# Designing a minibinder for an arrestin domain protein

The target is arrestin domain-containing protein 17-like from Obtectomera, possibly just one domain of it. Its site centers on an aromatic-rich strand at the end of the chain.

Target sequence: MGIKEANIYLDNQWNTYYAGQTINGRIEYVFDSPKKVRGIHVKFKGEAHTEWCESRNQETSDGKTESTDTMHTGHEEYFQVSYYLLGSNSGNEIEIPAGKQVYNFTCALPPVLPSSFEGQYGYVRYTIKVTLDRPWKFDQETKMAFTVINAFDLNLNPSYKVSKDLEEHNSFFFCYSIY

Starting binder, 72 residues: DKKLVEINMRAKDKEKARKALEEALEEVRKQFGGITDVSIEEDENGNLVLRLYSPEAEEVAREYARLLAAAQ

Folding the sequences together gives this model.
């Protein structure tokens, strides 16, 4: 059978941290039978994505104007911490007993990180991914997002703008600033 | 000791967005004292702009953002 439950829990009920704080949390599994695995790996990641459009107008030989649009994207992973909760990079198989299994983790966030935001043409997101490496099946992954606030953004920075990524369907976008 | 918190919000349904801002404000006032000079106005681009002053501006802004995200 398989994994009956896989859930991440953090020491902050709002899943929200300042840059420079330490995250403590755990992953809880419930296995229906003993499982052979190569390991359990946690990854903390912060990434940025940006999109923009370039429009070019060109005159055709018959005097008409033709417009072409090109979508550009950028992506940067500016923060990553990862390590094994169980096992190692050796790949040796380990048997996990059936029932509830809990693995704790921690991550000290860098003191300088951009604040989380969601915009029409970009975002800054932070995630925790726990991977259960299985020798005879696809890896099982459990993901959770968390929010990072940079004190410099709140006290000294210009406002972030949050663009709608679902603007036509009851979504709204926001940013905030503190002066 | 009070700092300005400014929230800029863009939405197609401005009445829904204004309601979300007002409901979040009610919850934030229950949790935090010292909030003054609250306004919600529409800017030149049609965005809603909430402003408030708080001696706990950082915590207020974070809670406000959480409530607005949950209201999506």
């Amino acid at each position: 059978m398989g994994i009956k439950e896989a859930n991440i829990y953090l020491d902050n009920q709002w899943n929200t941290y300042y840059a420079g704080q330490t995250i403590n949390g755990r992953i809880e599994y419930v296995f229906d039978s003993p499982k052979k695995v190569r390991g359990i790996h946690v990854k903390f990641k912060g990434e940025a994505h940006t999109e923009w459009c370039e429009s070019r107008n060109q005159e055709t030989s018959d005097g008409k104007t033709e417009s072409t649009d090109t979508m550009h994207t950028g992506h940067e992973e500016y923060f990553q911490v990862s390590y094994y909760l169980l096992g190692s990079n050796s790949g040796n198989e380990i048997e996990i007993p059936a029932g509830k299994q809990v693995y704790n983790f921690t991550c000290a966030l860098p003191p300088v990180l951009p604040s989380s935001f969601e915009g029409q043409y970009g975002y800054v997101r932070y995630t925790i991914k726990v991977t259960l490496d299985r020798p005879w099946k696809f890896d099982q992954e459990t993901k959770m997002a968390f929010t990072v606030i940079n004190a410099f953004d709140l006290n000294l920075n210009p406002s972030y703008k949050v663009s709608k990524d679902l603007e036509e369907h009851n979504s709204f976008f926001f940013c905030y600033s503190i002066y | 000791d009070k700092k300005l918190v400014e929230i800029n919000m863009r939405a197609k349904d401005k009445e829904k967005a204004r309601k979300a801002l007002e409901e979040a404000l009610e919850e934030v006032r229950k949790q935090f004292g010292g909030i003054t000079d609250v306004s919600i106005e529409e800017d030149e681009n049609g965005n809603l702009v909430l402003r408030l002053y708080s001696p706990e501006a950082e915590e207020v802004a974070r809670e406000y953002a959480r409530l607005l995200a949950a209201a999506q």

The binder's first strand pairs with target F173 to Y179, while its helices cover target F172, F174, Y176 and I178. Structures and outcomes alike are computed, so every statement about binding is a prediction. Each mutant is made from, and compared with, the working design, the best so far. All edits are in the binder.

## The paired strand and its surroundings

I7 rests on target F174, A69 grazes it, and loop residue K12 has no lasting partner. What follows from I7F, K12P and A69Q?

Prediction: Predicted affinity is much higher, and this mutant becomes the working design. In a shifted pose, F7 covers target F174 and Y176, and P12 meets target N170. Q69 hydrogen-bonds to the backbone of target G20 and L109 and touches A108 and F174. Aromatic packing and new polar anchors may both help.

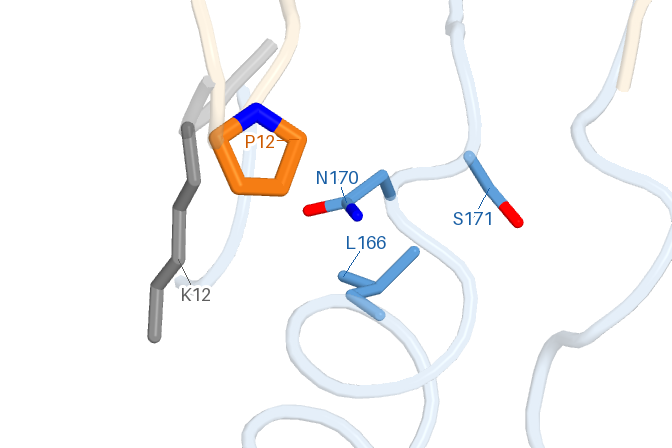
K12P near target L166, N170 and S171, with the old side chain gray, the new one orange and target residues blue. These views use one predicted model apiece and draw its polar contacts as dashes; only those that persist from model to model count as bonds in the text.

F7 covers target F174 and Y176, while A11 and A17 touch target F172. How do F7K, A11G and A17Y fare?

Prediction: Predicted affinity is far lower, and no reliable pose emerges. Lysine may suit the aromatic patch poorly, and tyrosine may crowd target F172.

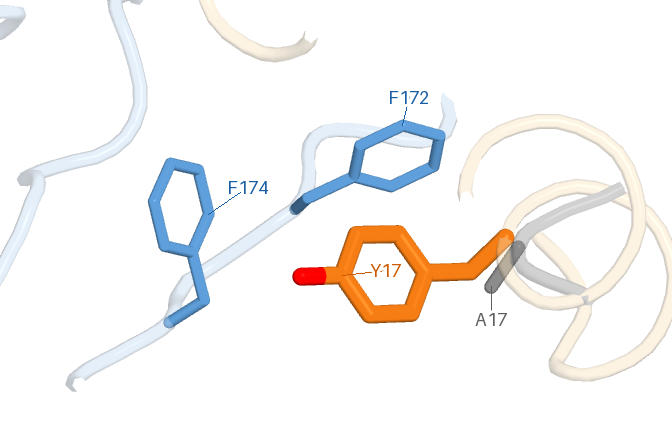
A17Y beside target F172 and F174.

E6 pairs with the backbone of target S177 and hydrogen-bonds to Y179; P12 and, faintly, D13 touch target N170. What about E6D, P12T and D13S?

Prediction: The binder's placement becomes uncertain, with much lower predicted affinity. Aspartate is shorter and favors strands less than glutamate, though the loop edits could also be responsible.

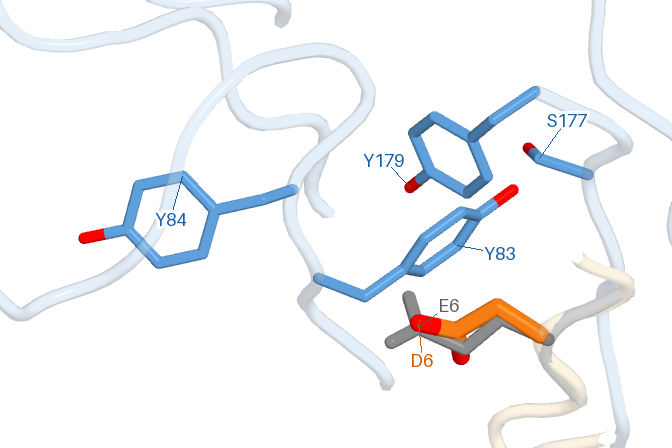
E6D near target Y83, S177 and Y179.

R10 touches target V81 and pairs with F173, A11 meets target F172, and E58 meets target I178. What do R10E, A11G and E58Q do?

Prediction: They leave predicted affinity far lower. E10 keeps its pairing and reaches target F117 and G119 to Y121, and Q58 retains target I178. However, G11 makes only glancing contacts, and Q69 loses its bond to target G20. Glycine's flexibility may contribute.

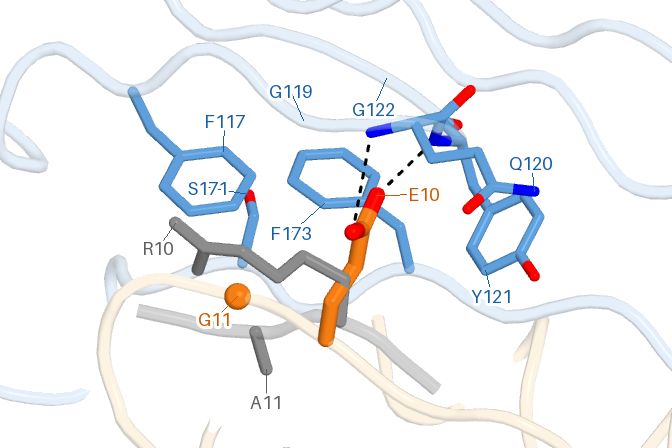
R10E and A11G near target F117, Q120, Y121 and F173.

## The helices and strand over the aromatic patch

A17 touches target F172, R62 brushes target Y176, and A65 sits against target F174 and Y176. How do A17L, R62I and A65M compare?

Prediction: Predicted affinity ends up much lower. M65 adds target P110, but L17 and I62 make little or no contact. The pose moves, separating F7 from target F174 and M9 from target F172. Extra bulk may displace the central packing.

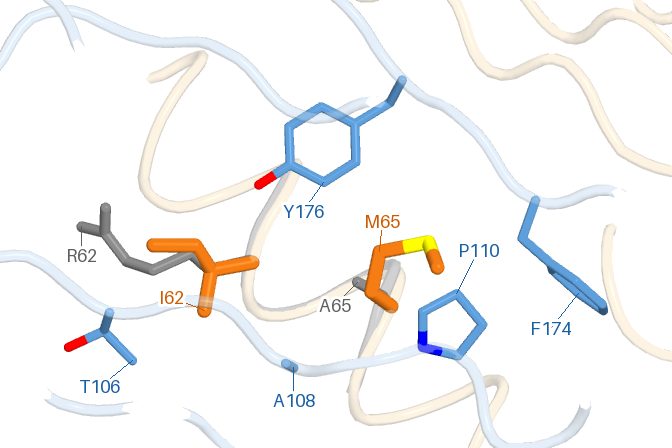
A65M and R62I near target P110, F174 and Y176.

E6 binds target S177 and Y179, F7 covers target F174 and Y176, and R10 meets target V81 and F173. What happens with E6K, F7R and R10K?

Prediction: Far lower predicted affinity comes with no dependable pose. As with F7K, a charge replaces the ring, suggesting that position 7 prefers a nonpolar side chain.

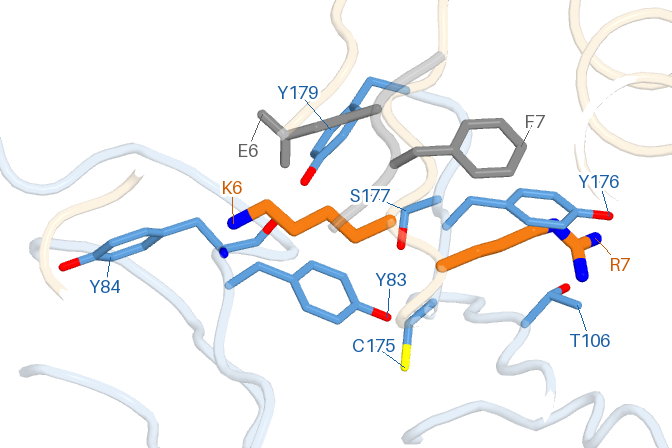
E6K and F7R near target Y176, S177 and Y179.

N8 touches target Y83 and pairs with C175, E6 binds target S177 and Y179, and A57 skims target I178. Where do E6L, N8Q and A57G lead?

Prediction: Predicted affinity is much lower, and the complex is poorly defined. Leucine cannot make side-chain hydrogen bonds, and glycine may loosen the second helix.

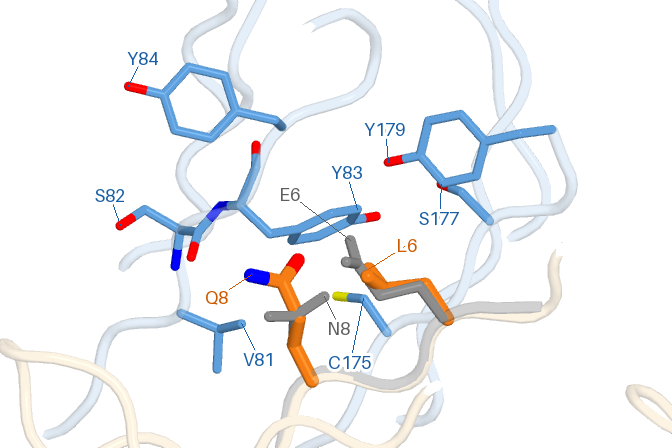
N8Q and E6L near target Y83, C175 and Y179.

D43 grazes target S82; Q72 touches target P111, S171 and F172, bonding to the backbone of F172. What comes of D43E and Q72M?

Prediction: Predicted affinity is essentially unchanged, and the edits are not kept. E43 has no steady partner, M72 lies against target P111, F172 and F174, and Q69 gains a bond to target T22. These gains may offset the lost hydrogen bond.

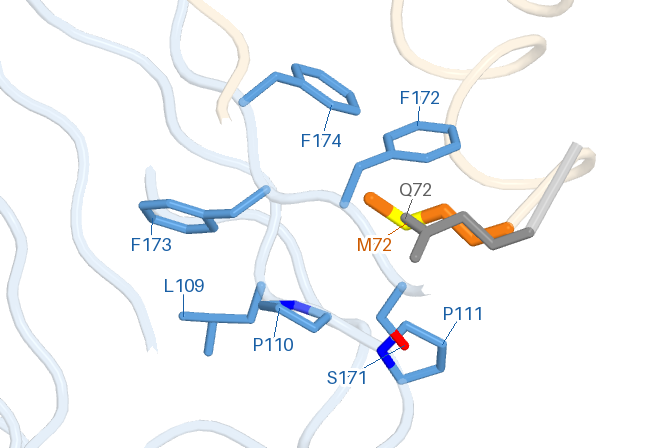
Q72M near target P111, F172 and F174.

V5 lightly contacts target S177 and I178, and E6 binds target S177 and Y179. How do V5N and E6V perform?

Prediction: No convincing pose forms, and predicted affinity is far lower. Asparagine may destabilize the strand, while valine gives up glutamate's polar tip.

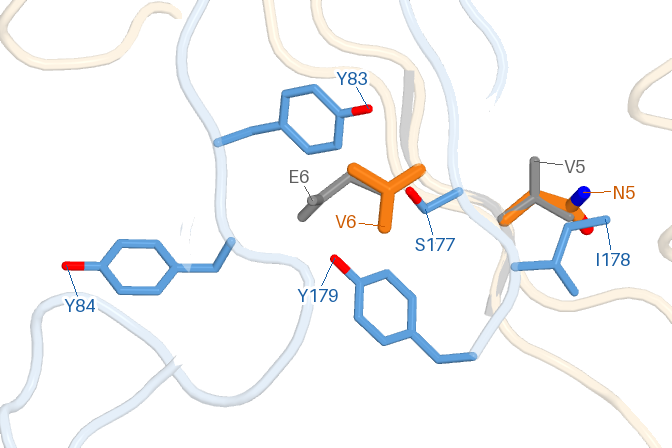
E6V and V5N near target S177, I178 and Y179.

A57 skims target I178, and L68 rests on target F174. What is the effect of A57F and L68V?

Prediction: The result is much lower predicted affinity and an unsettled pose. A ring may not fit at position 57, and valine is shorter and less suited to helices than leucine.

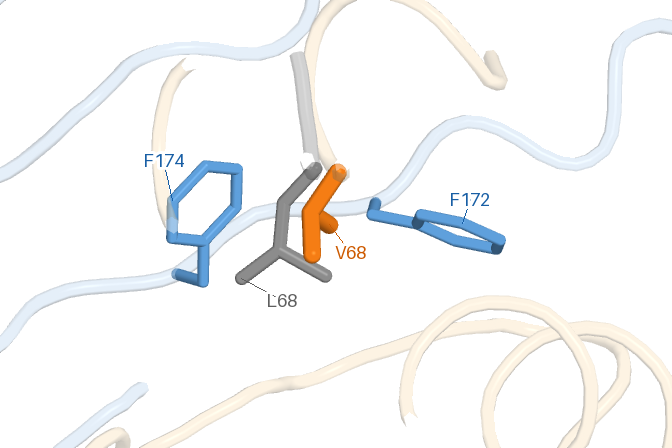
L68V beside target F172 and F174.

## The two ends of the paired strand

L4 pairs with and lies against target Y179, while L68 touches target F174. What do L4Q and L68I bring?

Prediction: Predicted affinity is lower. Both positions keep their partners, but the pose shifts, parting K3 from target Y179, A20 from target F172 and Q72 from target P111. Leucine's shape may seat the binder better at either position.

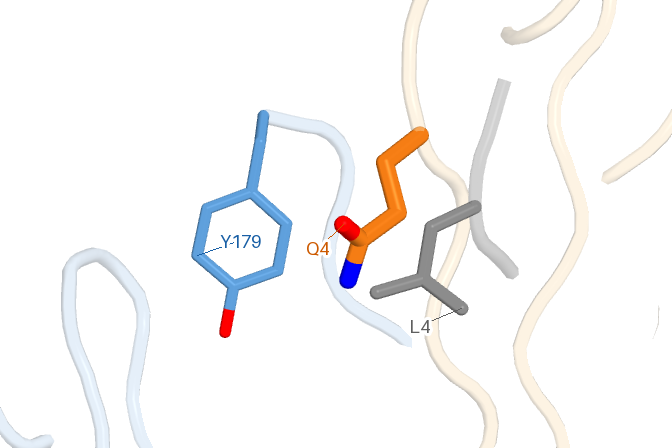
L4Q beside target Y179.

R10 touches target V81 and pairs with F173, and A17 meets target F172. How do R10A and A17G turn out?

Prediction: Predicted affinity is far higher, so both edits join the working design. A10 keeps the backbone bond, while G17 and A11 no longer hold target F172. Binder N47 gains a bond to the backbone of target Q80. Smaller side chains may let the partners settle together, though neither edit is tested alone.

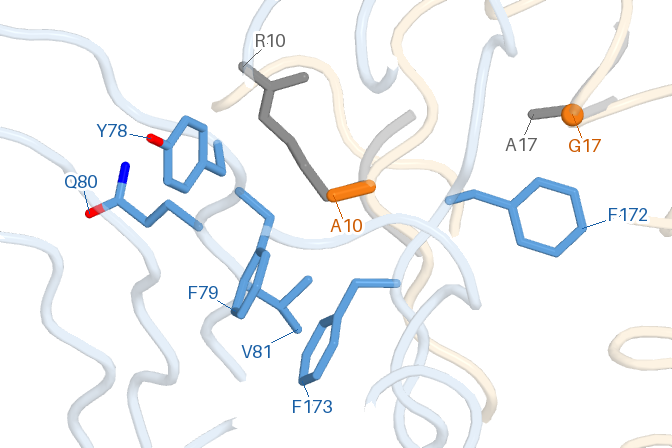
R10A and A17G near target Q80, V81, F172 and F173.

M9 lies on target F172 and F174, and K16 on target N170. What changes with M9Y and K16Y?

Prediction: Here predicted affinity is much lower. Y9 keeps both partners, while Y16 leaves target N170 and only brushes F172. These contacts do not readily explain so large a loss.

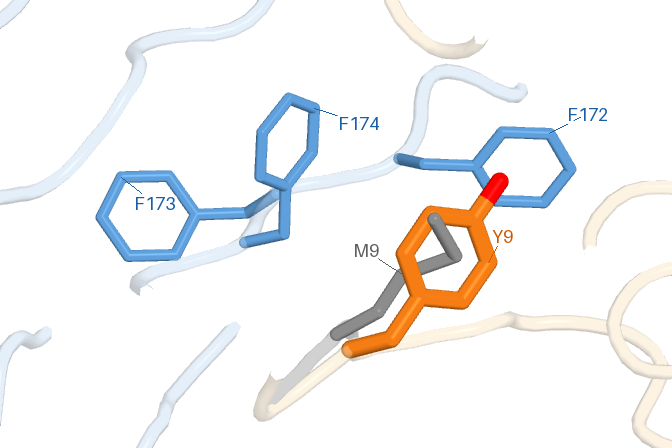
M9Y beside target F172, F173 and F174.

F7 covers target F174 and Y176, and A57 skims target I178. What results from F7V and A57K?

Prediction: The mutant has far lower predicted affinity. The strand slips by two residues: E6 now pairs with target Y179, N8 with S177 and A10 with C175. V7 lands on target I178, and K57 bonds to the backbone of target Y179. The ring at position 7 may help fix the alignment.

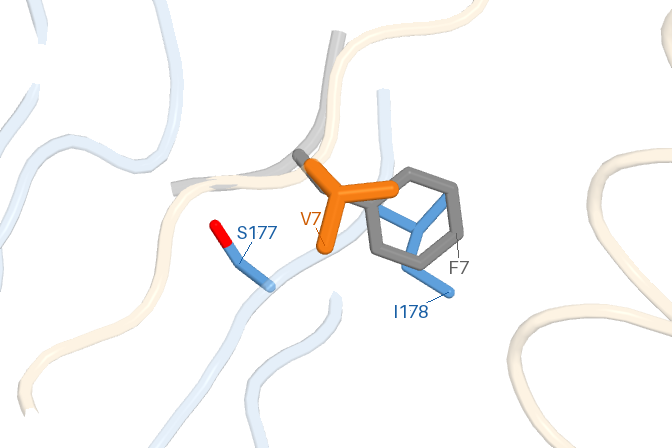
F7V near target S177 and I178.

V5 lightly contacts target S177 and I178, and D13 has no lasting partner. How do V5K and D13Y fare?

Prediction: The pose is unreliable and predicted affinity much lower. Valine may support the binder's own fold, but the contacts offer no clear explanation.

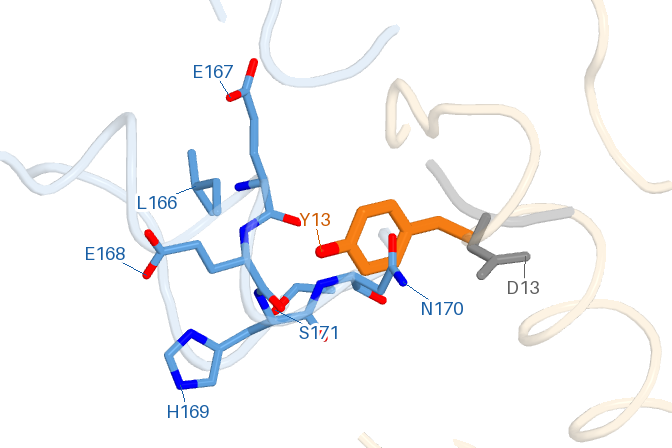
D13Y near target L166, N170 and S171.

E6 pairs with target S177, A10 pairs with target F173, and P12 grazes target S171. What follows from E6P, A10L and P12R?

Prediction: Predicted affinity is far lower, with no trustworthy placement. Proline lacks the backbone NH used in strand pairing, a plausible cause, although the larger side chains may also interfere.

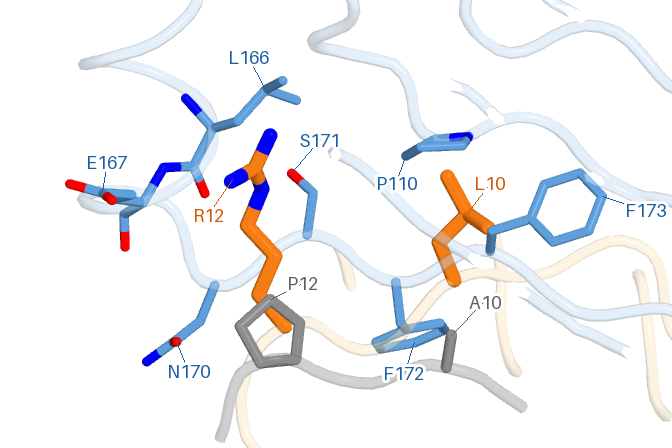
A10L and P12R near target N170, S171 and F173.

## The whole interface

The best design carries I7F, R10A, K12P, A17G and A69Q. Its interface is confidently modeled, and its predicted affinity is far higher than the starting binder's.

Final binder: DKKLVEFNMAAPDKEKGRKALEEALEEVRKQFGGITDVSIEEDENGNLVLRLYSPEAEEVAREYARLLQAAQ

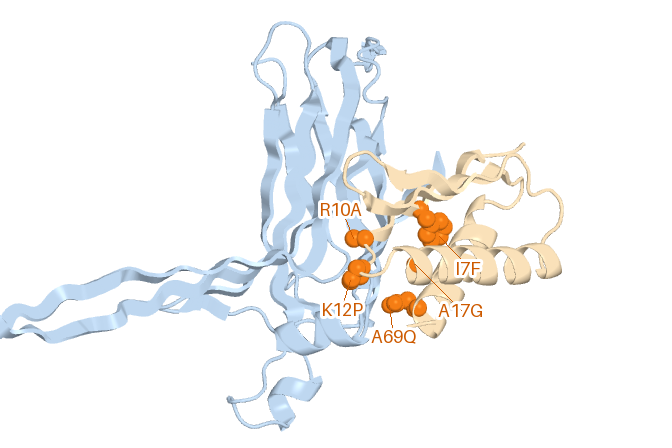
The final complex, with the target pale blue, the binder pale orange and changed side chains as orange spheres.

The predictions favor a strand whose L4, E6, N8 and A10 pair with target Y179, S177, C175 and F173, respectively. Target F172, F174 and Y176 want nonpolar cover, supplied by binder F7, M9 and L68, with alanines at 20, 61 and 65. Binder Q69 and N47 add polar anchors to the target backbone, while position 72 appears to accept glutamine or methionine.

Since every mutant combines edits, single-position preferences remain inferences. The predictions favor small residues at binder positions 10 and 17, and keeping V5 and E6. They argue against charge or a smaller side chain at 7, proline in the paired strand, and added bulk at 57 or 65.